# What helps a nanobody grip a bacterial Hpt domain?

## The starting design

What is the target? It is a bacterial Hpt domain protein, a helical protein of the kind that passes phosphoryl groups along signalling relays.

Target sequence: MNFNEMAETIGLDEQDFREMAELFVSVGVADLDKLREAYANRNCQGVVMSAHSLKGASANLGFNDIYEIARRVEADARAQKLDGAGEAIGELERKLAGISAALGHH

What is the binder? It is a nanobody, numbered here sequentially along its chain.

Starting design: QVQLVESGGGLVQAGGSLRLSCAASGYISSTLIYGWFRQAPGKEREGVAAMFVSNGGTLYADSVKGRFTISRDKGKNTVYLQMDSLKPEDTATYYCAAYVSRRYRGGGSQWGQGTQVTVSS

Structure prediction before any mutation:
């Protein structure tokens, strides 16, 4: 994880970026919980809403891998397709945990 | 370049509400993010909420999620922090911040003077 390079891309210094990333992990964990719940209930609209939220937050900070996973999940759910969502949830969980670890949390 | 003045702090009982205001003036067109931060005595400053100017997207610290809401009145160039269900742990000096793109001259973070919030039990 190269927070300095990511910060420069969006016009922030590294410390300011890390402050935003702390907030992002908080939002991302909450959105992932909602996505997991919606998926368990086969609630396509709930999956759309939670994936859309995570997509927007990740785009704003340049977490491009999370953005692409969320975008794919959102698009599939809008088409009533959830067969890839379980794997995507696992990927998102690992990536959010990776950001949290890079910020110095465990 | 950007000047920020916070107001609305005070003493409130646990369970109560306050609305903080942050009046932004000066050259505000290059601002990327508005944020609220807080610092309690003997603790590190922590981010509370942020709003991206480009699309209105918000971020919140886990400790305040569901209780605090950041919002903005573009017409008044004012950013707000609505704080509901306040707890003694929310006691801190609250700072408004504007993150101006470093691609422009004068870029960087700008901070207000802070406003004190004290929540009594």
């Amino acid at each position: 994880m190269n927070f300095n390079e990511m910060a420069e891309t969006i016009g922030l210094d590294e410390q300011d970026f890390r402050e935003m990333a702390e907030l992002f992990v908080s939002v991302g964990v909450a959105d992932l919980d909602k996505l997991r719940e919606a998926y368990a209930n086969r609630n396509c609209q709930g999956v759309v809403m939670s994936a859309h939220s995570l997509k927007g937050a990740s785009a704003n900070l340049g977490f491009n891998d999370i953005y692409e996973i969320a975008r794919r999940v959102e698009a599939d759910a809008r088409a009533q397709k959830l067969d890839g969502a379980g794997e995507a949830i696992g990927e998102l969980e690992r990536k959010l945990a990776g950001i949290s670890a890079a910020l110095g949390h465990h | 370049q950007v000047q920020l003045v916070e107001s609305g702090g005070g003493l409130v009982q646990a369970g109560g509400s306050l609305r903080l205001s942050c009046a932004a003036s000066g050259y505000i067109s290059s601002t990327l993010i508005y944020g609220w931060f807080r610092q309690a005595p003997g603790k590190e400053r922590e981010g509370v909420a942020a709003m991206f100017v480009s699309n209105g997207g918000t971020l919140y610290a886990d400790s305040v999620k569901g209780r605090f809401t950041i919002s903005r009145d573009k017409g008044k160039n004012t950013v707000y922090l609505q704080m509901d269900s306040l707890k003694p742990e929310d006691t801190a000096t609250y700072y408004c911040a504007a993150y101006v793109s470093r691609r422009y001259r004068g870029g960087g973070s700008q901070w207000g003077q802070g406003t004190q919030v004290t929540v009594s039990s």

How does it sit? In the modelled complex, CDR3 lies along the target's Gly11–Glu19 stretch: binder Tyr99 packs on Asp16 and Met20 and hydrogen-bonds to Glu19, while Arg102 pairs backbone to backbone with Gly11. From CDR1, Leu32 packs on Leu12 and Ile33 on Met20. From CDR2, Phe52 and Asn55 meet Asn60, and Leu59 packs on Leu23 and Ala57. Framework Arg45 forms a salt bridge with Glu19.

How far can this be trusted? Structures and binding changes alike are computed predictions, and no measurement has confirmed them.

Each mutant below is compared with the running best, which changes only when a mutant is predicted to be better.

## Y99W

Is the Y99W mutant, altered in the middle of the CDR3 contact, a stronger binder than the running best?

No, it is predicted to be far weaker, so the starting design remains the running best. Tyr99 packs on the target's Asp16 and Met20 and hydrogen-bonds to Glu19. Trp99 keeps the packing, adds Leu12, and bonds to Asp16 instead of Glu19. More contact does not help here; perhaps the larger ring system simply fits this spot poorly.

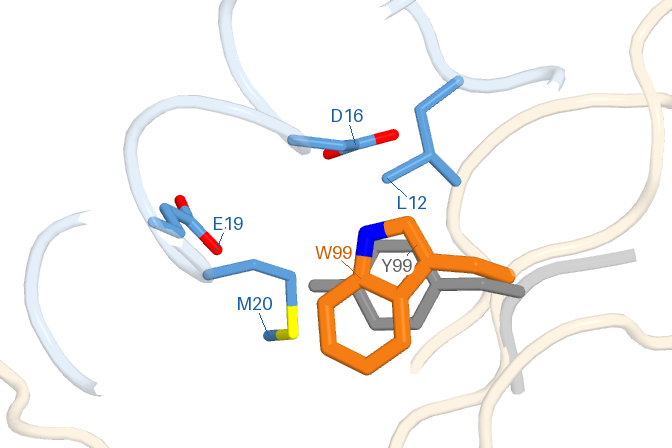
Close-up of Y99W, with the old side chain in gray, the new one in orange, and the target's Leu12, Asp16, Glu19 and Met20 in blue. Here and below, any dashes link polar atoms that lie close in one sampled model; the text goes by what most predictions agree on, which may be fewer bonds.

## N55G + R102D

Is the N55G + R102D mutant, with one replacement in CDR2 and one in CDR3, worse at binding the target than the running best?

Yes, it is predicted to be worse, and it is not carried forward. Asn55 hydrogen-bonds to the target's Asn60; Gly55 has no side chain to do so. Asp102 keeps the backbone pairing with Gly11 and still packs on Leu12 and Asp13, but it places a negative charge beside an acidic residue, a likely handicap. Framework Phe37 also loses Met20. The two replacements come together, so their shares of the loss are unknown.

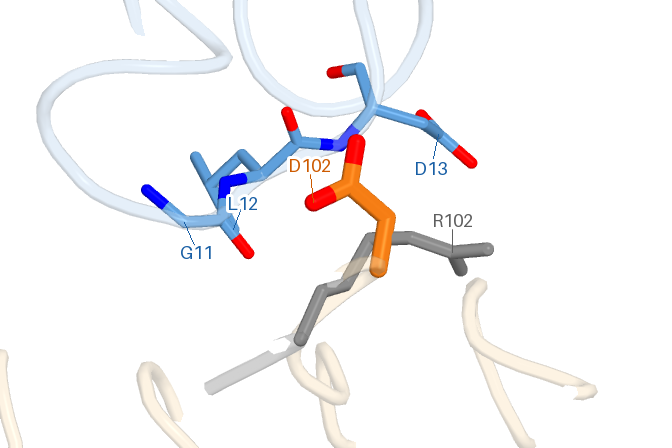
Close-up of R102D, with the target's Gly11, Leu12 and Asp13.

## S54R + Y99F

Does the S54R + Y99F mutant, changed in CDR2 and CDR3, still hold onto the target as well as before?

Yes, and better by prediction: it becomes the running best. Ser54 has no steady contact with the target, and Arg54 only grazes Asn60. Phe99 gives up Tyr99's hydrogen bond to Glu19 but packs on Glu19 as well as Asp16 and Met20. An aromatic ring without the polar hydroxyl seems to suit this partly greasy spot, though the pair was not separated here.

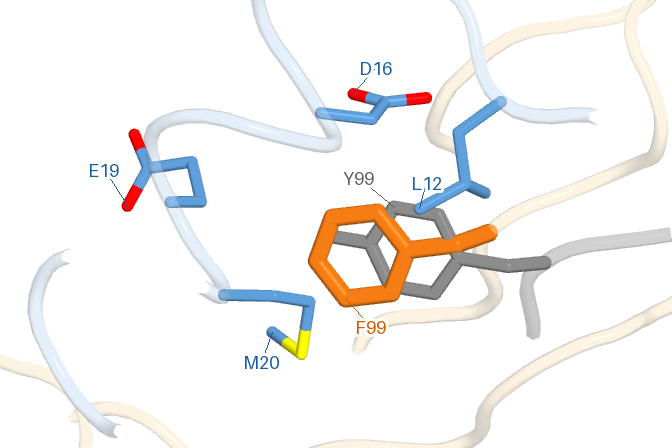
Close-up of Y99F, with the target's Leu12, Asp16, Glu19 and Met20.

## S109D

Is the S109D mutant, altered near the end of CDR3, a stronger binder than the running best?

No, the prediction is weaker, and Ser109 stays. Ser109 hydrogen-bonds to the target's Asp16 through both its backbone and its side chain. Asp109 still packs on Asp16 but loses those bonds and sets negative charge against negative charge, which probably costs binding. A new salt bridge between the binder's Arg102 and the target's Glu8 does not make up for it.

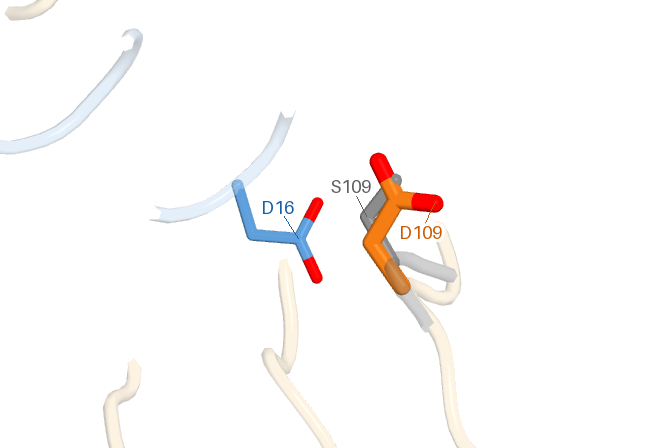
Close-up of S109D, with the target's Asp16.

## I33T + R102K

Is the I33T + R102K mutant, changed in CDR1 and CDR3, worse at binding the target than the running best?

Yes, it is predicted to be far worse, and both replacements are dropped. Ile33 packs on the target's Met20, whereas the smaller, more polar Thr33 hardly reaches it. Lys102 retains the positive charge, the backbone pairing with Gly11 and packing on Leu12, and it also meets Asp13. The lost greasy contact at position 33 is a plausible cause, but the joint test cannot prove it.

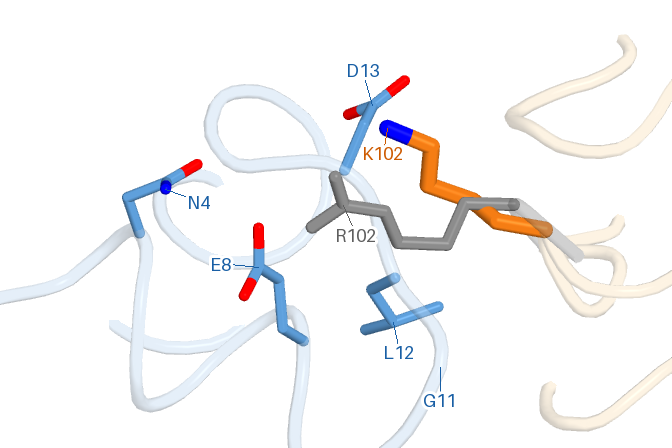
Close-up of R102K, with the target's Asn4, Glu8, Gly11, Leu12 and Asp13.

## L32I

Does the L32I mutant, with one branched greasy residue replacing another in CDR1, still hold onto the target as well as before?

Yes, just as well by prediction, so the running best is unchanged. Leu32 packs on the target's Gly11 and Leu12, and Ile32 does the same. The two side chains are alike in size and greasiness, which probably explains the tie.

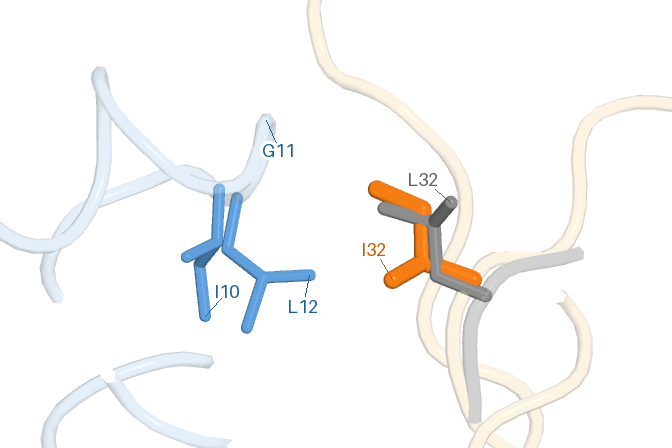
Close-up of L32I, with the target's Ile10, Gly11 and Leu12.

## F99N

Is the F99N mutant, which puts a small polar side chain at the CDR3 contact, a stronger binder than the running best?

No, it is predicted to be far weaker, and Phe99 is kept. Phe99 packs on the target's Asp16, Glu19 and Met20. Asn99 packs on Leu12 and Asp16 and hydrogen-bonds to Asp16, but it no longer covers Met20. That polar bond seems a poor trade for the lost aromatic surface.

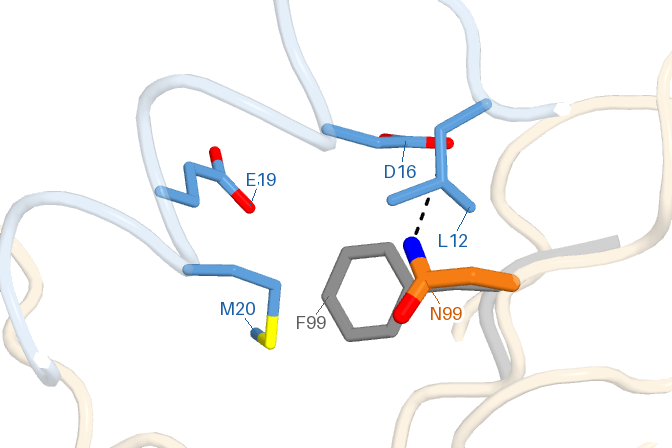
Close-up of F99N, with the target's Leu12, Asp16, Glu19 and Met20.

## L59S

Is the L59S mutant, altered at the CDR2 edge, worse at binding the target than the running best?

Yes, far worse by prediction, and Leu59 stays. Leu59 packs on the target's Leu23, Val27 and Ala57. Ser59 keeps only Val27 and gains a hydrogen bond to Asp31. The whole pose shifts: Asn55 loses its bond to Asn60 and framework Lys65 its salt bridge with Asp31, while binder Ala50 moves onto Leu23 and Phe52 onto Ala57. A small polar residue is probably a poor filler for this greasy patch.

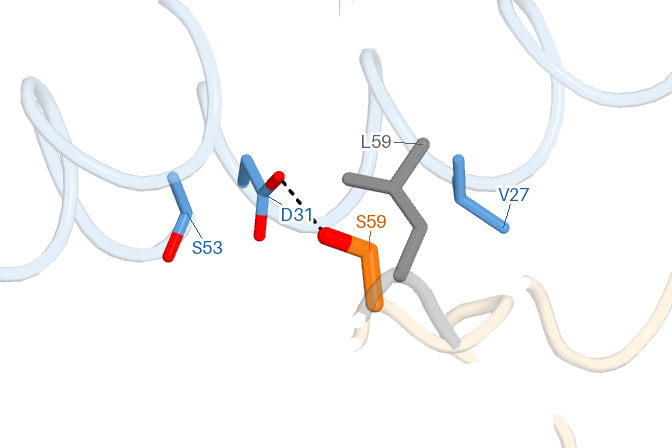
Close-up of L59S, the old binder laid onto the new pose, with the target's Val27, Asp31 and Ser53.

## R54H

Does the R54H mutant, changed at the tip of CDR2, still hold onto the target as well as before?

Yes, the prediction is a tie, and Arg54 stays in the running best. Arg54 just brushes the target's Asn60, and so does His54. With so little contact on either side, the identity of the side chain probably matters little.

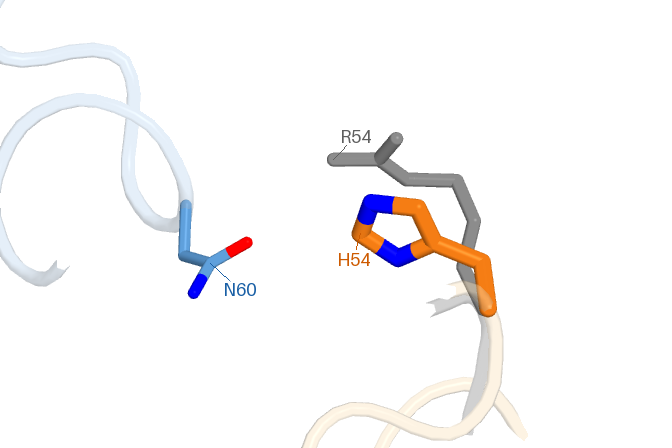
Close-up of R54H, with the target's Asn60.

## R54G

Is the R54G mutant, which removes the side chain at that same CDR2 position, a stronger binder than the running best?

No, it is predicted to be equivalent, and the running best stands. Gly54 loses the faint touch on the target's Asn60, and neighboring Asn55 loses its hydrogen bond to the same residue. Neither loss registers in the prediction, which suggests that this corner carries little of the binding.

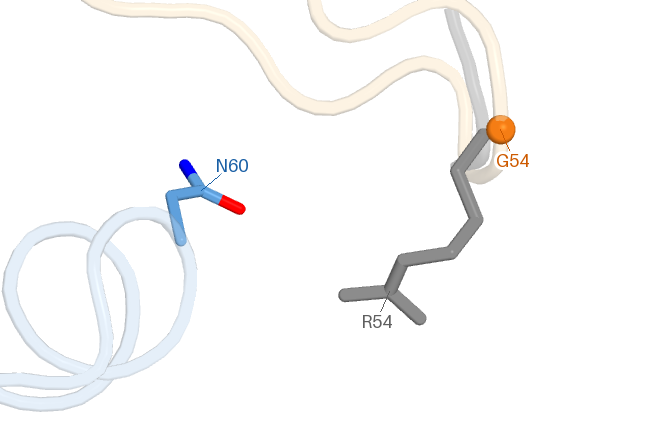
Close-up of R54G, with the target's Asn60.

## L32F

Is the L32F mutant, with an aromatic ring in CDR1, worse at binding the target than the running best?

No, it is predicted to be equivalent, and Leu32 is retained. Phe32 still packs on the target's Leu12 but leaves Gly11. Elsewhere, framework Phe37 gains Glu19, while Leu59 loses Ala57 and Lys65 its salt bridge with Asp31. The position apparently accepts different greasy shapes, with gains and losses roughly balancing.

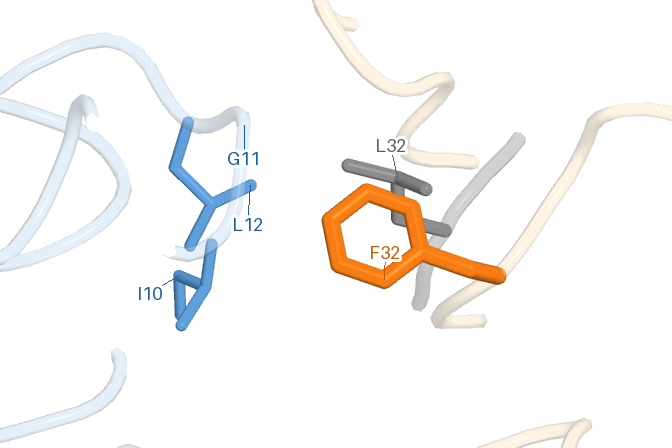
Close-up of L32F, with the target's Ile10, Gly11 and Leu12.

## V100P

Does the V100P mutant, changed in CDR3 right beside Phe99, still hold onto the target as well as before?

Yes, and better by prediction, so Pro100 joins the running best. Val100 makes no steady contact, while Pro100 lightly touches the target's Gly11, Leu12 and Asp16. Nearby, the side chain of Arg102 gains a hydrogen bond to the backbone of Leu12. These contacts are modest; proline's rigidity may also steady the loop, though the model does not show that directly.

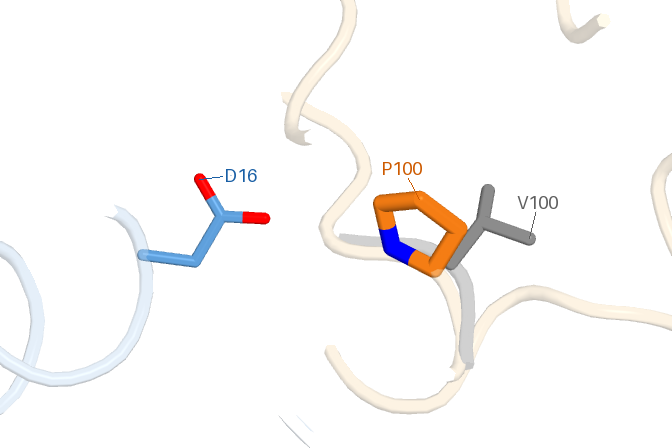
Close-up of V100P, with the target's Asp16.

## G108K

Is the G108K mutant, which adds a long positive side chain late in CDR3, a stronger binder than the running best?

Yes, it is predicted to be stronger and becomes the running best. Gly108 only skims the target's Asp13 and Asp16. Lys108 packs on Asp13 and forms a salt bridge with it. Opposite charges meeting on this acidic stretch are the likely reason.

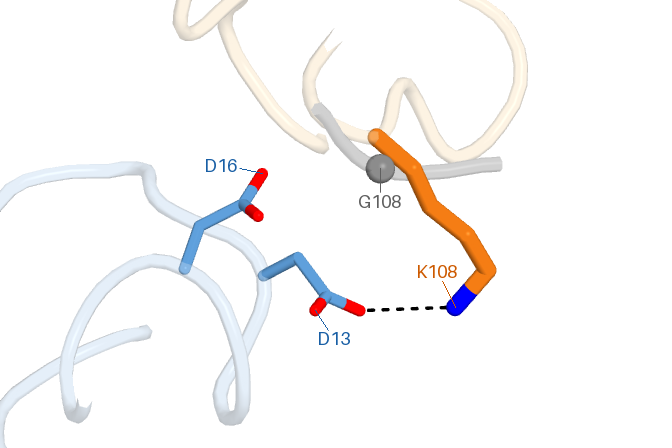
Close-up of G108K, with the target's Asp13 and Asp16.

## R103Y

Is the R103Y mutant, altered in the middle of CDR3, worse at binding the target than the running best?

No, it is predicted to be equivalent, and Arg103 remains. Arg103 has no steady contact with the target. Tyr103 packs on Gly11 and its side chain hydrogen-bonds to the backbone of Glu8, yet these additions bring no predicted gain. The contacts do not explain why.

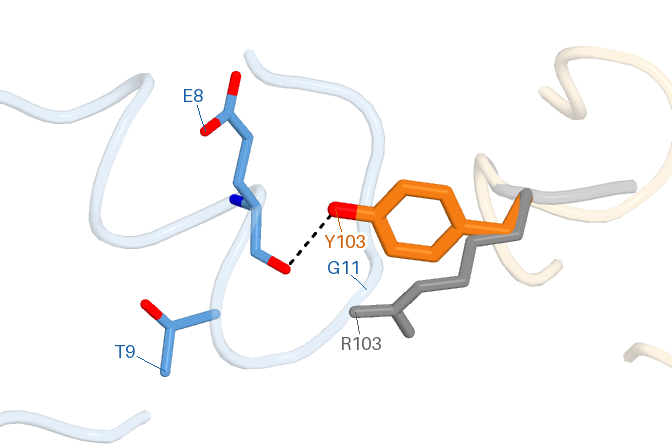
Close-up of R103Y, with the target's Glu8, Thr9 and Gly11.

## R102H

Does the R102H mutant, changed where CDR3 pairs with the target's Gly11, still hold onto the target as well as before?

Yes, just as well by prediction, and Arg102 is kept. His102 preserves the backbone pairing and packs on Leu12 and Asp13, but loses the side-chain bond to Leu12's backbone. Lys108 also loses its salt bridge with Asp13, while Arg103 picks up contacts with Thr9 and Gly11. The surviving backbone pairing may be what makes this swap tolerable.

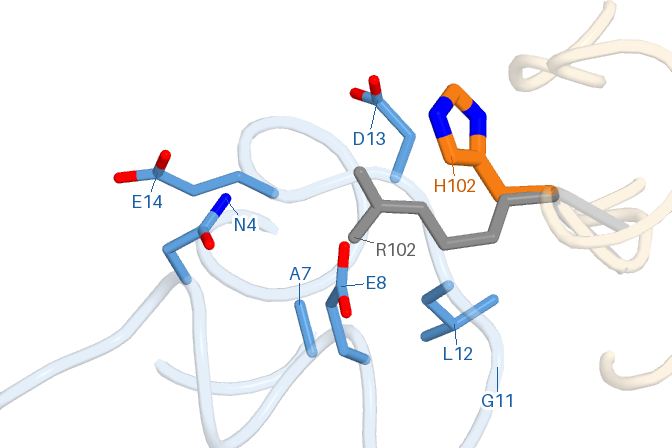
Close-up of R102H, with the target's Asn4, Ala7, Glu8, Gly11, Leu12, Asp13 and Glu14.

## F99N on the updated running best

With Pro100 and Lys108 now in place, is the F99N mutant a stronger binder than the running best?

No, it is again predicted to be far weaker, and Phe99 stays. Asn99 packs on and hydrogen-bonds to the target's Asp16, but gives up Glu19 and Met20. Lys108 loses its salt bridge with Asp13, and Ser109 its backbone bond to Asp16. As before, a polar bond seems unable to replace the ring.

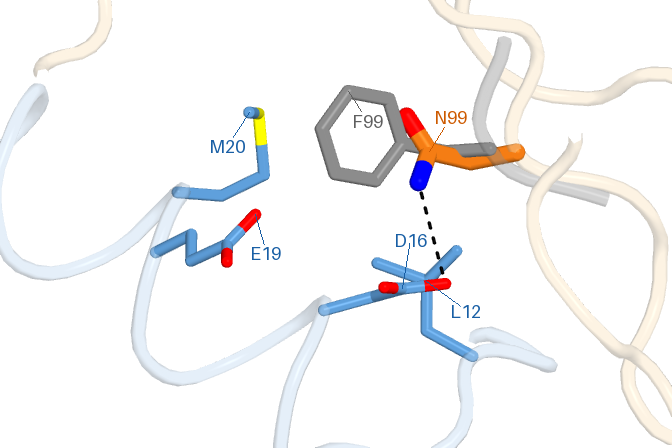
Close-up of F99N on the updated design, with the target's Leu12, Asp16, Glu19 and Met20.

## S109E

Is the S109E mutant, with a longer acidic side chain near the end of CDR3, worse at binding the target than the running best?

Yes, far worse by prediction, and Ser109 is kept. Both of Ser109's hydrogen bonds to the target's Asp16 vanish, and Glu109 brings a like charge close to it. Lys108 also loses its salt bridge with Asp13. Repulsion between the acids is the likely problem.

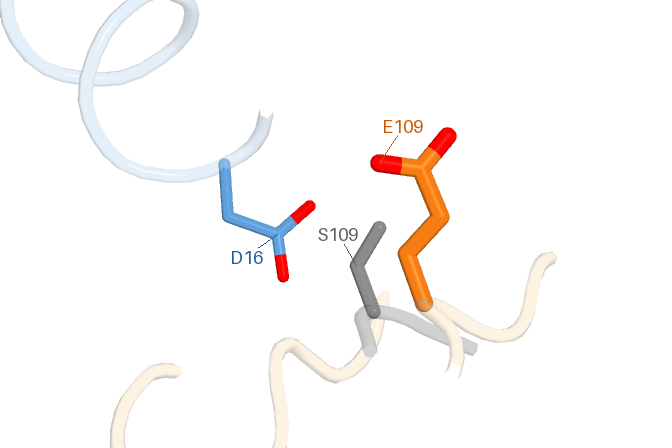
Close-up of S109E, with the target's Asp16.

## T31V

Does the T31V mutant, changed at the start of the CDR1 contact region, still hold onto the target as well as before?

Yes, the prediction is a tie, and the running best is unchanged. Neither Thr31 nor Val31 steadily touches the target, which fits a neutral result. Lys108's salt bridge with Asp13 is missing in this model, yet the prediction does not suffer, so that bridge may not be essential.

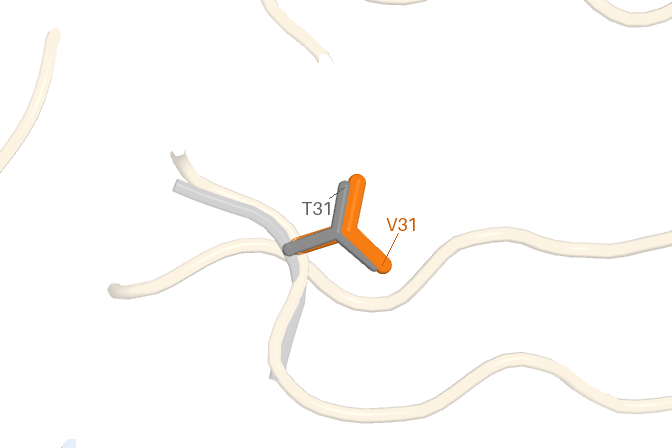
Close-up of T31V, with no target residue close enough to be drawn.

## The overall best

Which design comes out on top? It is the one carrying S54R, Y99F, V100P and G108K, predicted to bind far better than the starting design, in a pose modelled with confidence.

Final design: QVQLVESGGGLVQAGGSLRLSCAASGYISSTLIYGWFRQAPGKEREGVAAMFVRNGGTLYADSVKGRFTISRDKGKNTVYLQMDSLKPEDTATYYCAAFPSRRYRGGKSQWGQGTQVTVSS

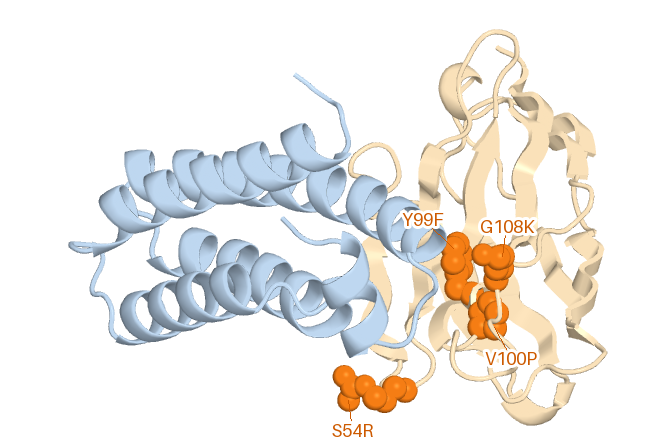
The whole final complex, with the target in pale blue, the binder in pale orange, and the side chains that differ from the start as orange spheres.

## What does this target want from a binder?

Which positions carry the interface? The predictions point first to position 99, facing Asp16, Glu19 and Met20. They favor phenylalanine there; tryptophan and asparagine both fare far worse despite bonding to Asp16. Position 59 wants a greasy side chain against Leu23, Val27 and Ala57, and serine fails there. Position 33 probably wants the same against Met20, though its only test was shared.

Where does charge matter? Beside Asp16, position 109 favors a small serine that can hydrogen-bond, and acids should be avoided. Lysine at 108 is favored near Asp13, although its salt bridge comes and goes between models. Proline at 100 is favored too, for reasons the contacts only partly show.

Where is there freedom? Position 32 accepts leucine, isoleucine or phenylalanine against Leu12. Position 54 tolerates arginine, histidine or glycine, and positions 31 and 103 accepted the one replacement each was given. At 102, histidine matches arginine; lysine and aspartate were tried only alongside other changes, so their own effects remain open, as does that of glycine at 55.